The starting design was a nanobody (VHH) modelled against a DUF1878 domain-containing protein from Bacillales. All structures and binding effects described here were computed, and would need to be confirmed by experiment.

Target sequence: MKNINEEIEILRFHQRLLLNLIRNPEAKLDYLFVEKNFTKQEAEELLETCDILSKRYEIEKAEGYMNFRPLFNQFERKVNPKITIKECIDACLSQGLYVSFMKEMDRV

Starting design: EVQLLESGGGEVQPGGSLRLSCAASGFTVSSYDMSWYRQAPGKQREWVSVIDTGGTADYAESVKGRFTISRDNAKNTLYLQMSSLRAEDTAVYYCARIDIGPDWLVLFSWGQGTLVTVKP

Numbering is sequential along each chain, with no antibody scheme, and residues belong to the binder unless identified as the target's.

CDR3 supplied much of the starting interface. D103 formed salt bridges with target R16 and K40, W104 and L105 lay against the target's helices, and the V106 backbone hydrogen-bonded to target N20 and D30. I98 and I100 met the target loop around G96 and L97, while CDR2 extended from that loop to the following helix. F108 and the framework residues Y37, R45 and W110 gathered around target E26.

Each variant was built on and compared with the best design so far, called the template.

## Variant 1: I98Y

I98, in CDR3, rested against target G96 and L97. Its mutation to tyrosine was disfavored by the calculation. No reliable binding pose emerged, so the idea that the ring was too bulky for this loop remained a guess.

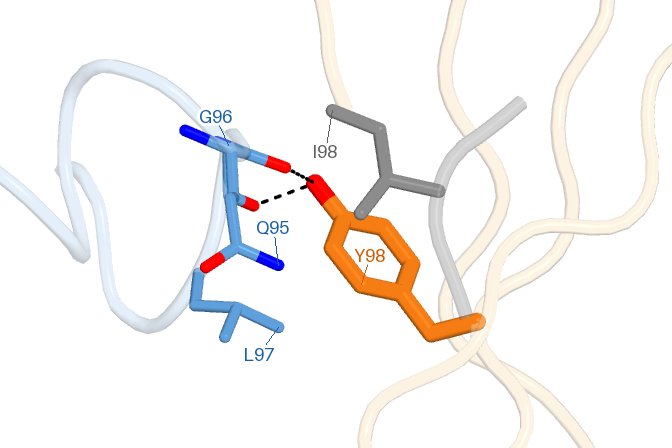
I98Y beside target Q95, G96 and L97, with the old side chain in gray, the new one in orange and target residues in blue. In every panel, a dashed line is a polar contact in that particular model; the text counts only contacts that most of the models share.

## Variant 2: I100E

Glutamate replaced I100, a CDR3 residue that touched target L47 and L97. The variant ranked worse, and the nanobody could not be placed with confidence. A charge between two leucines would plausibly give up water without finding a partner.

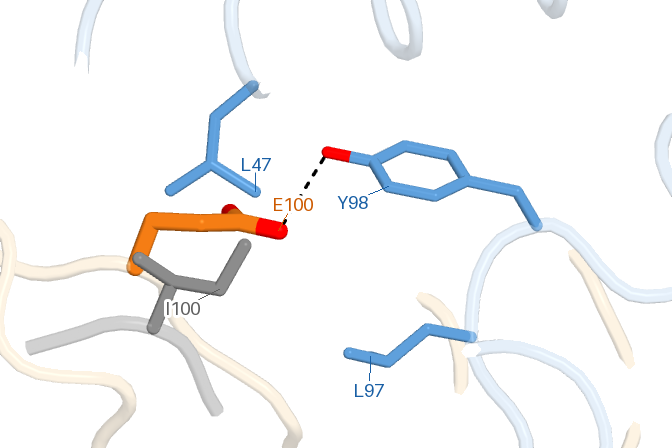
I100E with target L47, L97 and Y98.

## Variant 3: D33N+W104F

D33, in CDR1, only grazed target G96, L97 and Y98, while W104 lay on target K40, E44 and L47. With both mutated, predicted binding was greatly improved, and this variant became the template.

N33 hydrogen-bonded to the backbone of target Q95 and G96, and F104 settled among target F13, F33, A43, E44 and L47. Asparagine can donate hydrogen bonds where aspartate cannot, and the smaller ring probably fitted this largely hydrophobic pocket better. The share owed to each mutation was not resolved.

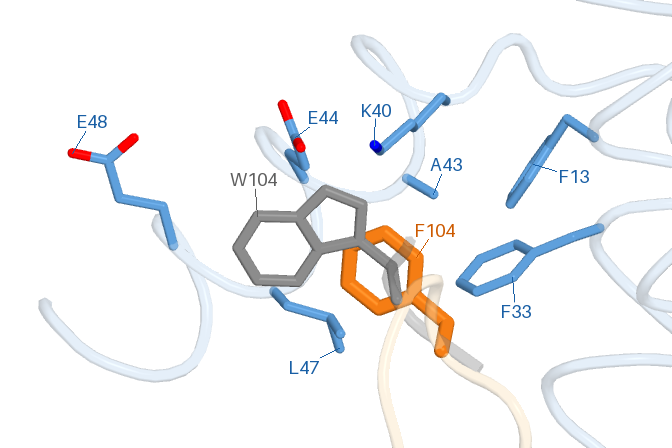
W104F among target F13, F33, K40, A43, E44 and L47.

## Variant 4: F104R

Arginine took the place of F104 in the pocket lined by target F13, F33, A43, E44 and L47. This was predicted to destabilize the complex. R104 retained only target L47, suggesting that a flexible, charged side chain could not stand in for the ring.

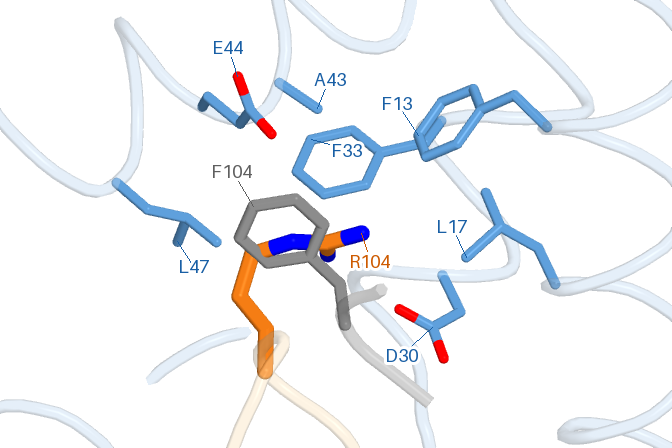
F104R with target F13, F33, A43, E44 and L47.

## Variant 5: I100V

I100, which now leaned only on target L97, was shortened to valine. Predicted binding was essentially unchanged, and the template kept isoleucine. V100 scarcely reached that leucine, while W47 picked up target L93 and F104 target K40. Either the weakened contact mattered little or these gains offset it.

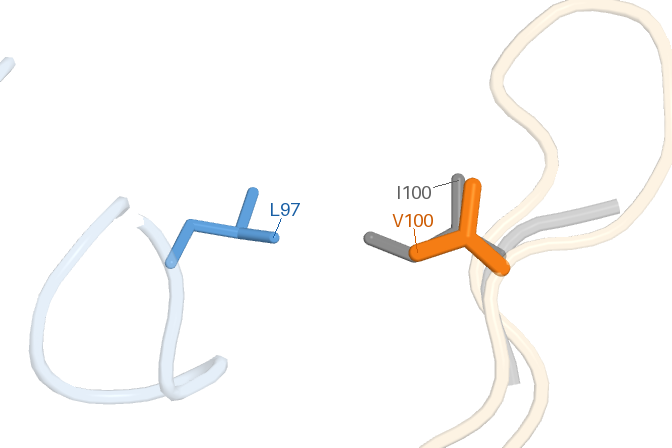
I100V next to target L97.

## Variant 6: D58A

In CDR2, D58 sat against target L93 and K103. Alanine here was favored by the calculation and was carried forward.

A58 still touched target K103, and framework W47 met target L93. The aspartate had formed no salt bridge with the lysine, so the mutation may have removed a poorly compensated charge. Farther away, L105 lost target R16 and L17, and V106 lost its backbone bond to target D30, so the contacts alone did not explain the gain.

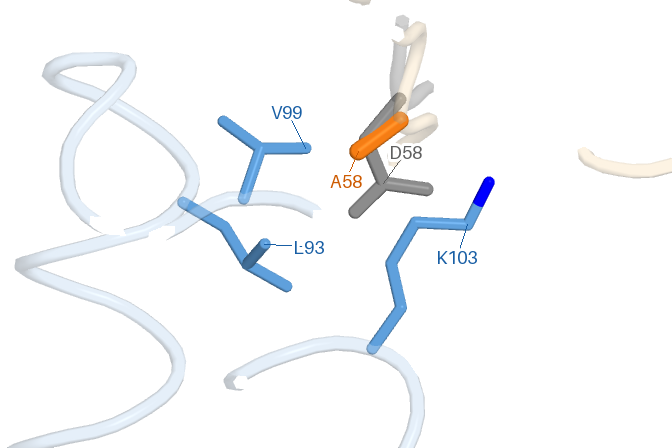
D58A near target L93, V99 and K103.

## Variant 7: F104M+L105R

These mutations replaced the pocket-filling F104 and its neighbor L105, which touched target N20. The modelled interface deteriorated. M104 held most of the pocket contacts but missed target F13, and R105 stayed on target N20. Lost aromatic packing or a positive charge near target R16 could each have contributed.

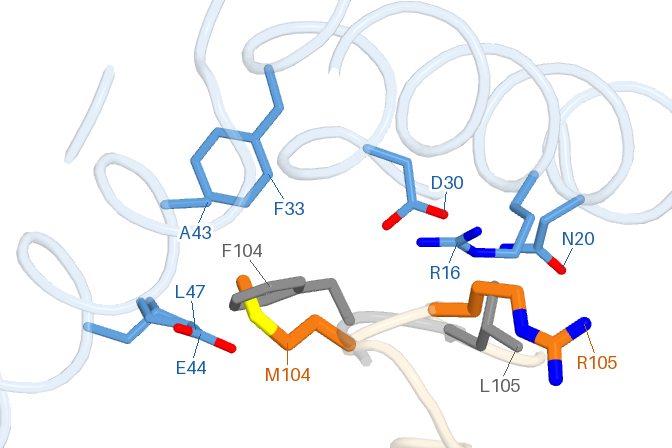
F104M+L105R with target R16, N20, F33, A43, E44 and L47.

## Variant 8: F104Y+L105T

The F104 ring in the target's helical pocket gained a hydroxyl, and L105, on target N20, became threonine. Predicted binding was reduced. Y104 touched only target L47, and T105 hardly reached target N20. The pocket may have had no place for a hydroxyl, although the shorter residue at 105 offered another explanation.

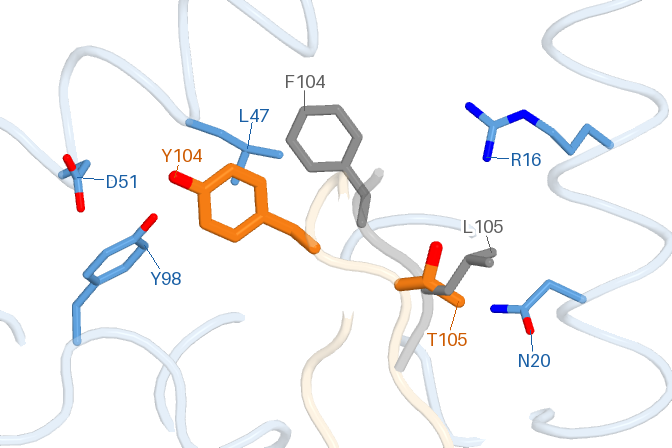
F104Y+L105T near target R16, N20, L47, D51 and Y98, with the old binder superimposed on the new pose.

## Variant 9: V106T+L107S

V106 lay against target A27 and Q95 and bonded through its backbone to target N20, whereas L107 merely brushed target N20 and N24. Mutating them to threonine and serine was predicted to stabilize the complex, and both mutations entered the template.

T106 preserved the valine's contacts and added a hydrogen bond to target Q95, while S107 stayed peripheral. L105 regained target L17, and D103 lost its salt bridge to target R16. Threonine plausibly helped by offering a hydroxyl on a valine-like shape, but removing a little-used leucine may also have counted.

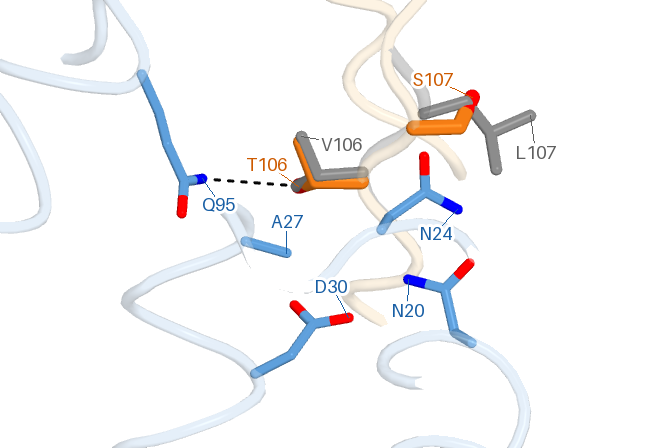
V106T+L107S with target N20, N24, A27, D30 and Q95.

## Variant 10: V50T

V50, a CDR2 residue resting on target G96, was changed to threonine. The variant ranked about level with the template and was not adopted. T50 contacted target S94 instead and hydrogen-bonded to its backbone, perhaps just repaying the cost of burying a hydroxyl.

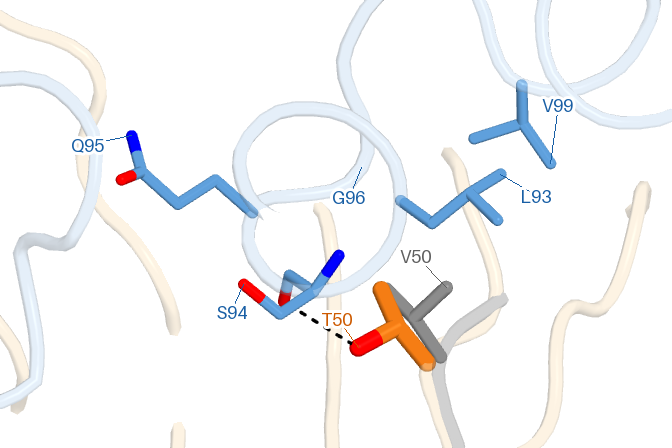
V50T beside target L93, S94, Q95 and G96.

## Variant 11: P102R+L105V

P102, in CDR3, had no consistent contact with the target, while L105 touched target L17 and N20. The calculation disfavored their replacement by arginine and valine. R102 found no lasting partner, and V105 lost target L17. Valine's shorter reach was a possible cause, as was a looser loop without proline.

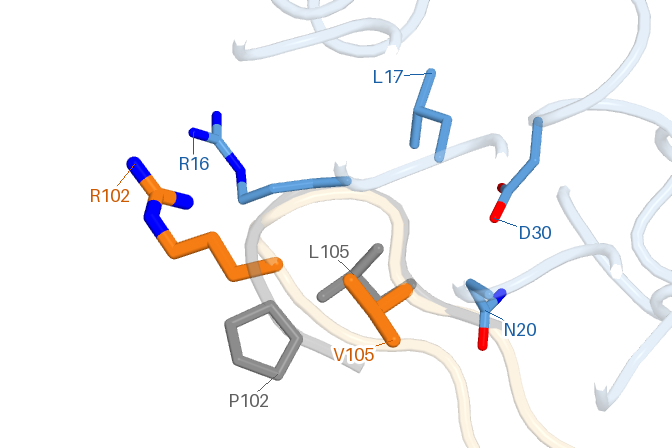
P102R+L105V with target R16, L17, N20 and D30.

## Variant 12: D52I+S107H

Isoleucine replaced D52, which met target V99 from CDR2, and histidine replaced S107, which skimmed target N24. The pair ranked worse than the template.

I52 added target G96, and H107 hydrogen-bonded to target N24, while T56 lost target S100. These mostly added contacts gave no clear reason for the decline.

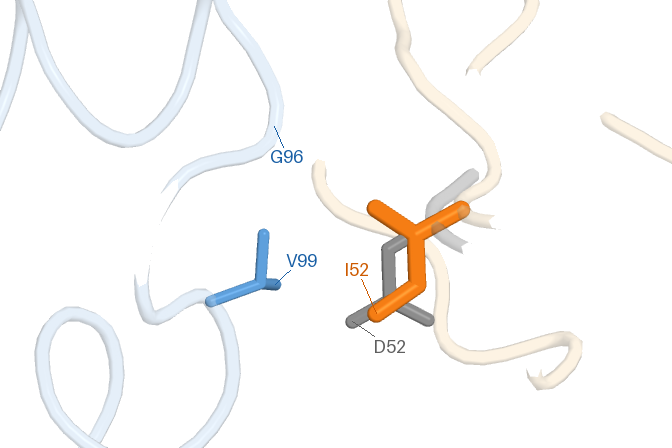
D52I against target G96 and V99.

## Variant 13: V50Q

V50, on target G96, was exchanged for the longer, polar glutamine. The modelled interface deteriorated sharply.

Q50 hydrogen-bonded to the backbone of target G96 and touched target V99, but N33 lost its bonds to target Q95 and G96. D52 also came close to the like-charged target E58. Glutamine appeared to displace N33 from the loop, costing more than its own bond supplied.

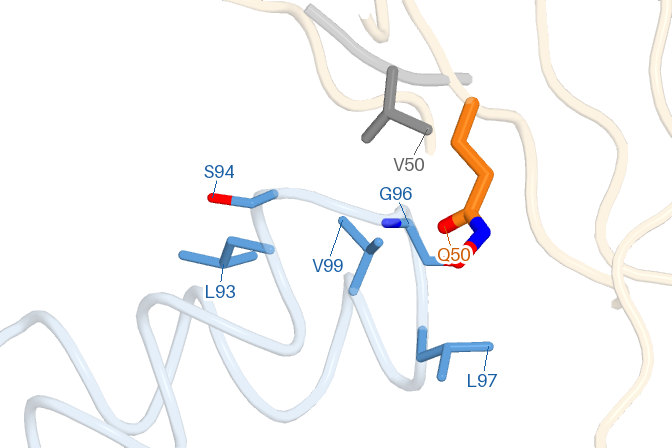
V50Q with target S94, G96, L97 and V99.

## Variant 14: L105Q+S107H

L105, against target L17 and N20, became glutamine, and S107, at the edge of target N24, became histidine. Predicted binding was greatly reduced.

H107 hydrogen-bonded to target N24, but Q105 lost target L17, and N33 lost its bond to target Q95. Weaker hydrophobic packing at 105 was a likely factor, though histidine, also present in variant 12, could have shared the blame.

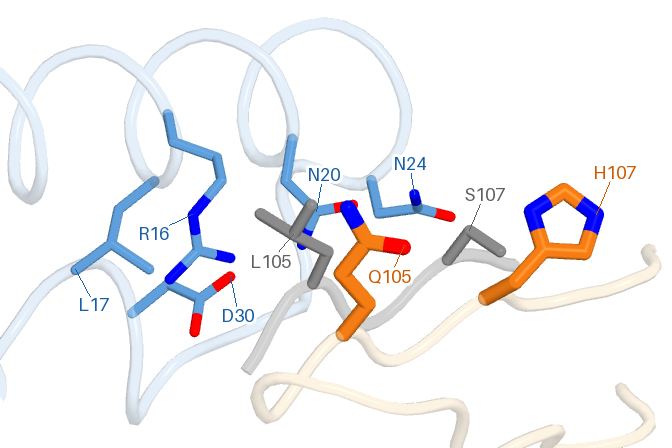
L105Q+S107H near target R16, L17, N20 and N24.

## Variant 15: N33Y+I98T

Tyrosine replaced N33, which bonded to the backbone of target Q95 and G96, and threonine replaced I98, which touched target Q95. This combination was strongly disfavored by the calculation.

Y33 spread over target G96, L97 and Y98 and bonded to the backbone of the last, while T98 made only glancing contact. The new packing apparently could not make up for losing both the asparagine's bonds and the isoleucine's support.

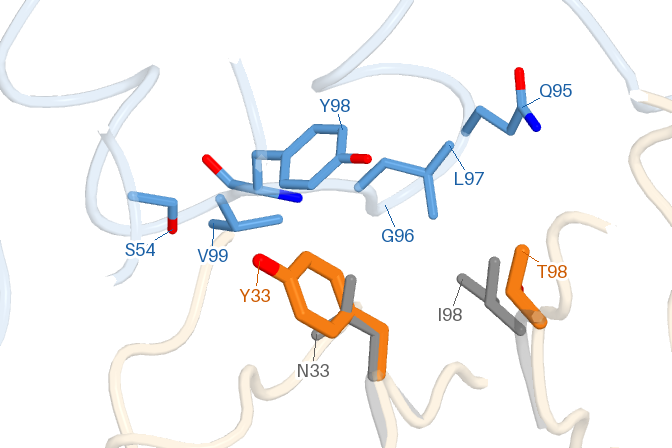
N33Y+I98T along target Q95, G96, L97 and Y98, with the old binder superimposed on the new pose.

## Variant 16: L105D

L105 alone was mutated, putting aspartate where leucine had met target L17 and N20. The mutation was predicted to destabilize the complex. D105 made only faint contact with target R16, N20 and D30 and formed no salt bridge. Lost hydrophobic packing was the likely cost, possibly compounded by repulsion from target D30.

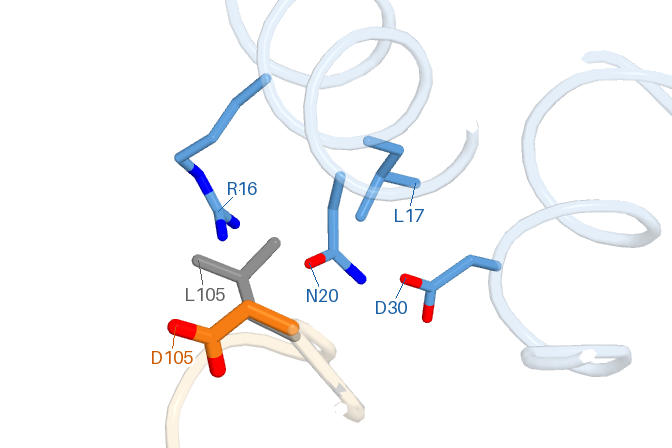
L105D among target R16, L17, N20 and D30.

## Variant 17: V50I

Isoleucine added one carbon to V50 where it lay on target G96. The calculation showed no real preference, so valine stayed. I50 touched target Q95 as well as G96 and left the N33 bonds intact, suggesting room for a slightly larger branched residue but little reward.

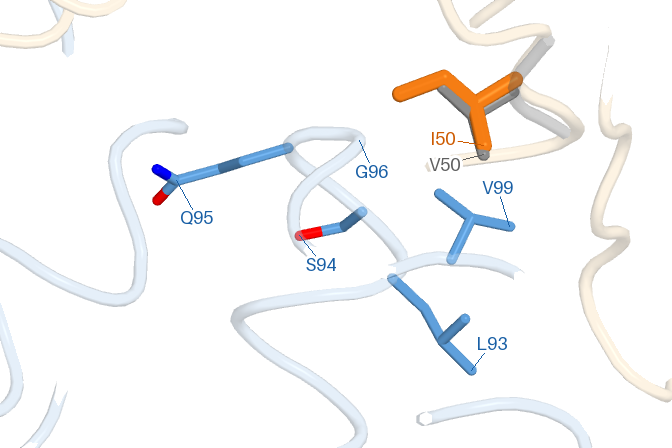
V50I beside target S94, Q95, G96 and V99.

## Variant 18: F104Y+T106G

F104, in the pocket by target F13 and F33, became tyrosine, and T106, which contacted target N20, A27 and Q95, became glycine. The variant ranked worse.

Y104 again kept only target L47. G106 made backbone bonds to target N20 and D30 but had no side chain for target A27 or Q95, and D103 regained its salt bridge to target R16. The repeated loss of pocket contacts suggested a poor fit for tyrosine, though it was never tested alone.

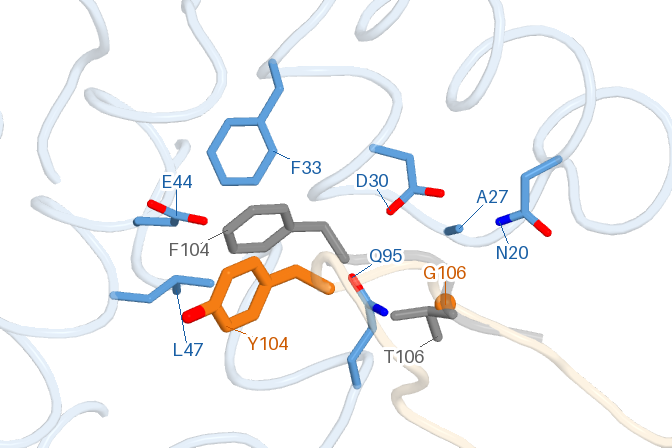
F104Y+T106G with target N20, A27, D30, F33, L47 and Q95.

## The best design and what the target wants

Variant 9, carrying D33N+D58A+W104F+V106T+L107S, was the best overall. It ranked far better than the start, and its interface was predicted with confidence.

Final sequence: EVQLLESGGGEVQPGGSLRLSCAASGFTVSSYNMSWYRQAPGKQREWVSVIDTGGTAAYAESVKGRFTISRDNAKNTLYLQMSSLRAEDTAVYYCARIDIGPDFLTSFSWGQGTLVTVKP

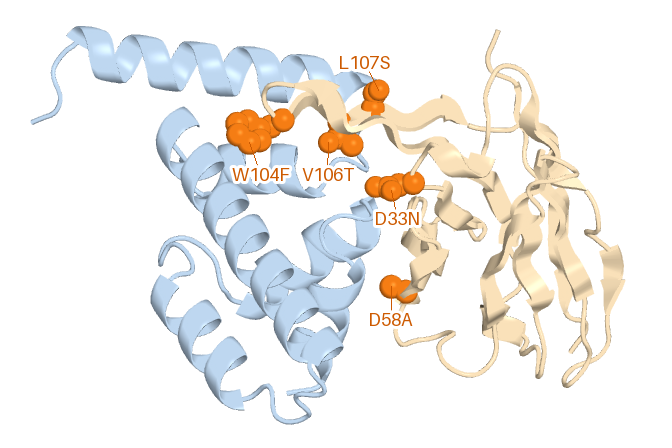
The final complex, with the target in pale blue, the binder in pale orange and the side chains that differ from the start as orange spheres.

On the target's helices, the predictions favored hydrophobic side chains of a particular shape: phenylalanine at 104 for the pocket of target F13, F33, A43, E44 and L47, and leucine at 105 for target L17 and N20. At target Q95 and G96, they favored compact hydrogen-bonding residues, asparagine at 33 and threonine at 106, although each arrived with another mutation. Alanine was preferred to aspartate at 58, and serine sufficed at 107. The salt bridge from D103 to target K40 and the aromatic cluster of Y37, F108 and W110 around target E26 persisted, but these positions were never varied.

Position 50 tolerated valine, threonine or isoleucine, and position 100 isoleucine or valine. The predictions argued against glutamate at 100, arginine at 104 and aspartate at 105, all charges at hydrophobic contacts, and against tyrosine at 98 and glutamine at 50. A new hydrogen bond was not enough to improve predicted binding, and the variants that fell furthest had all disturbed the bonds between N33 and the target's loop backbone.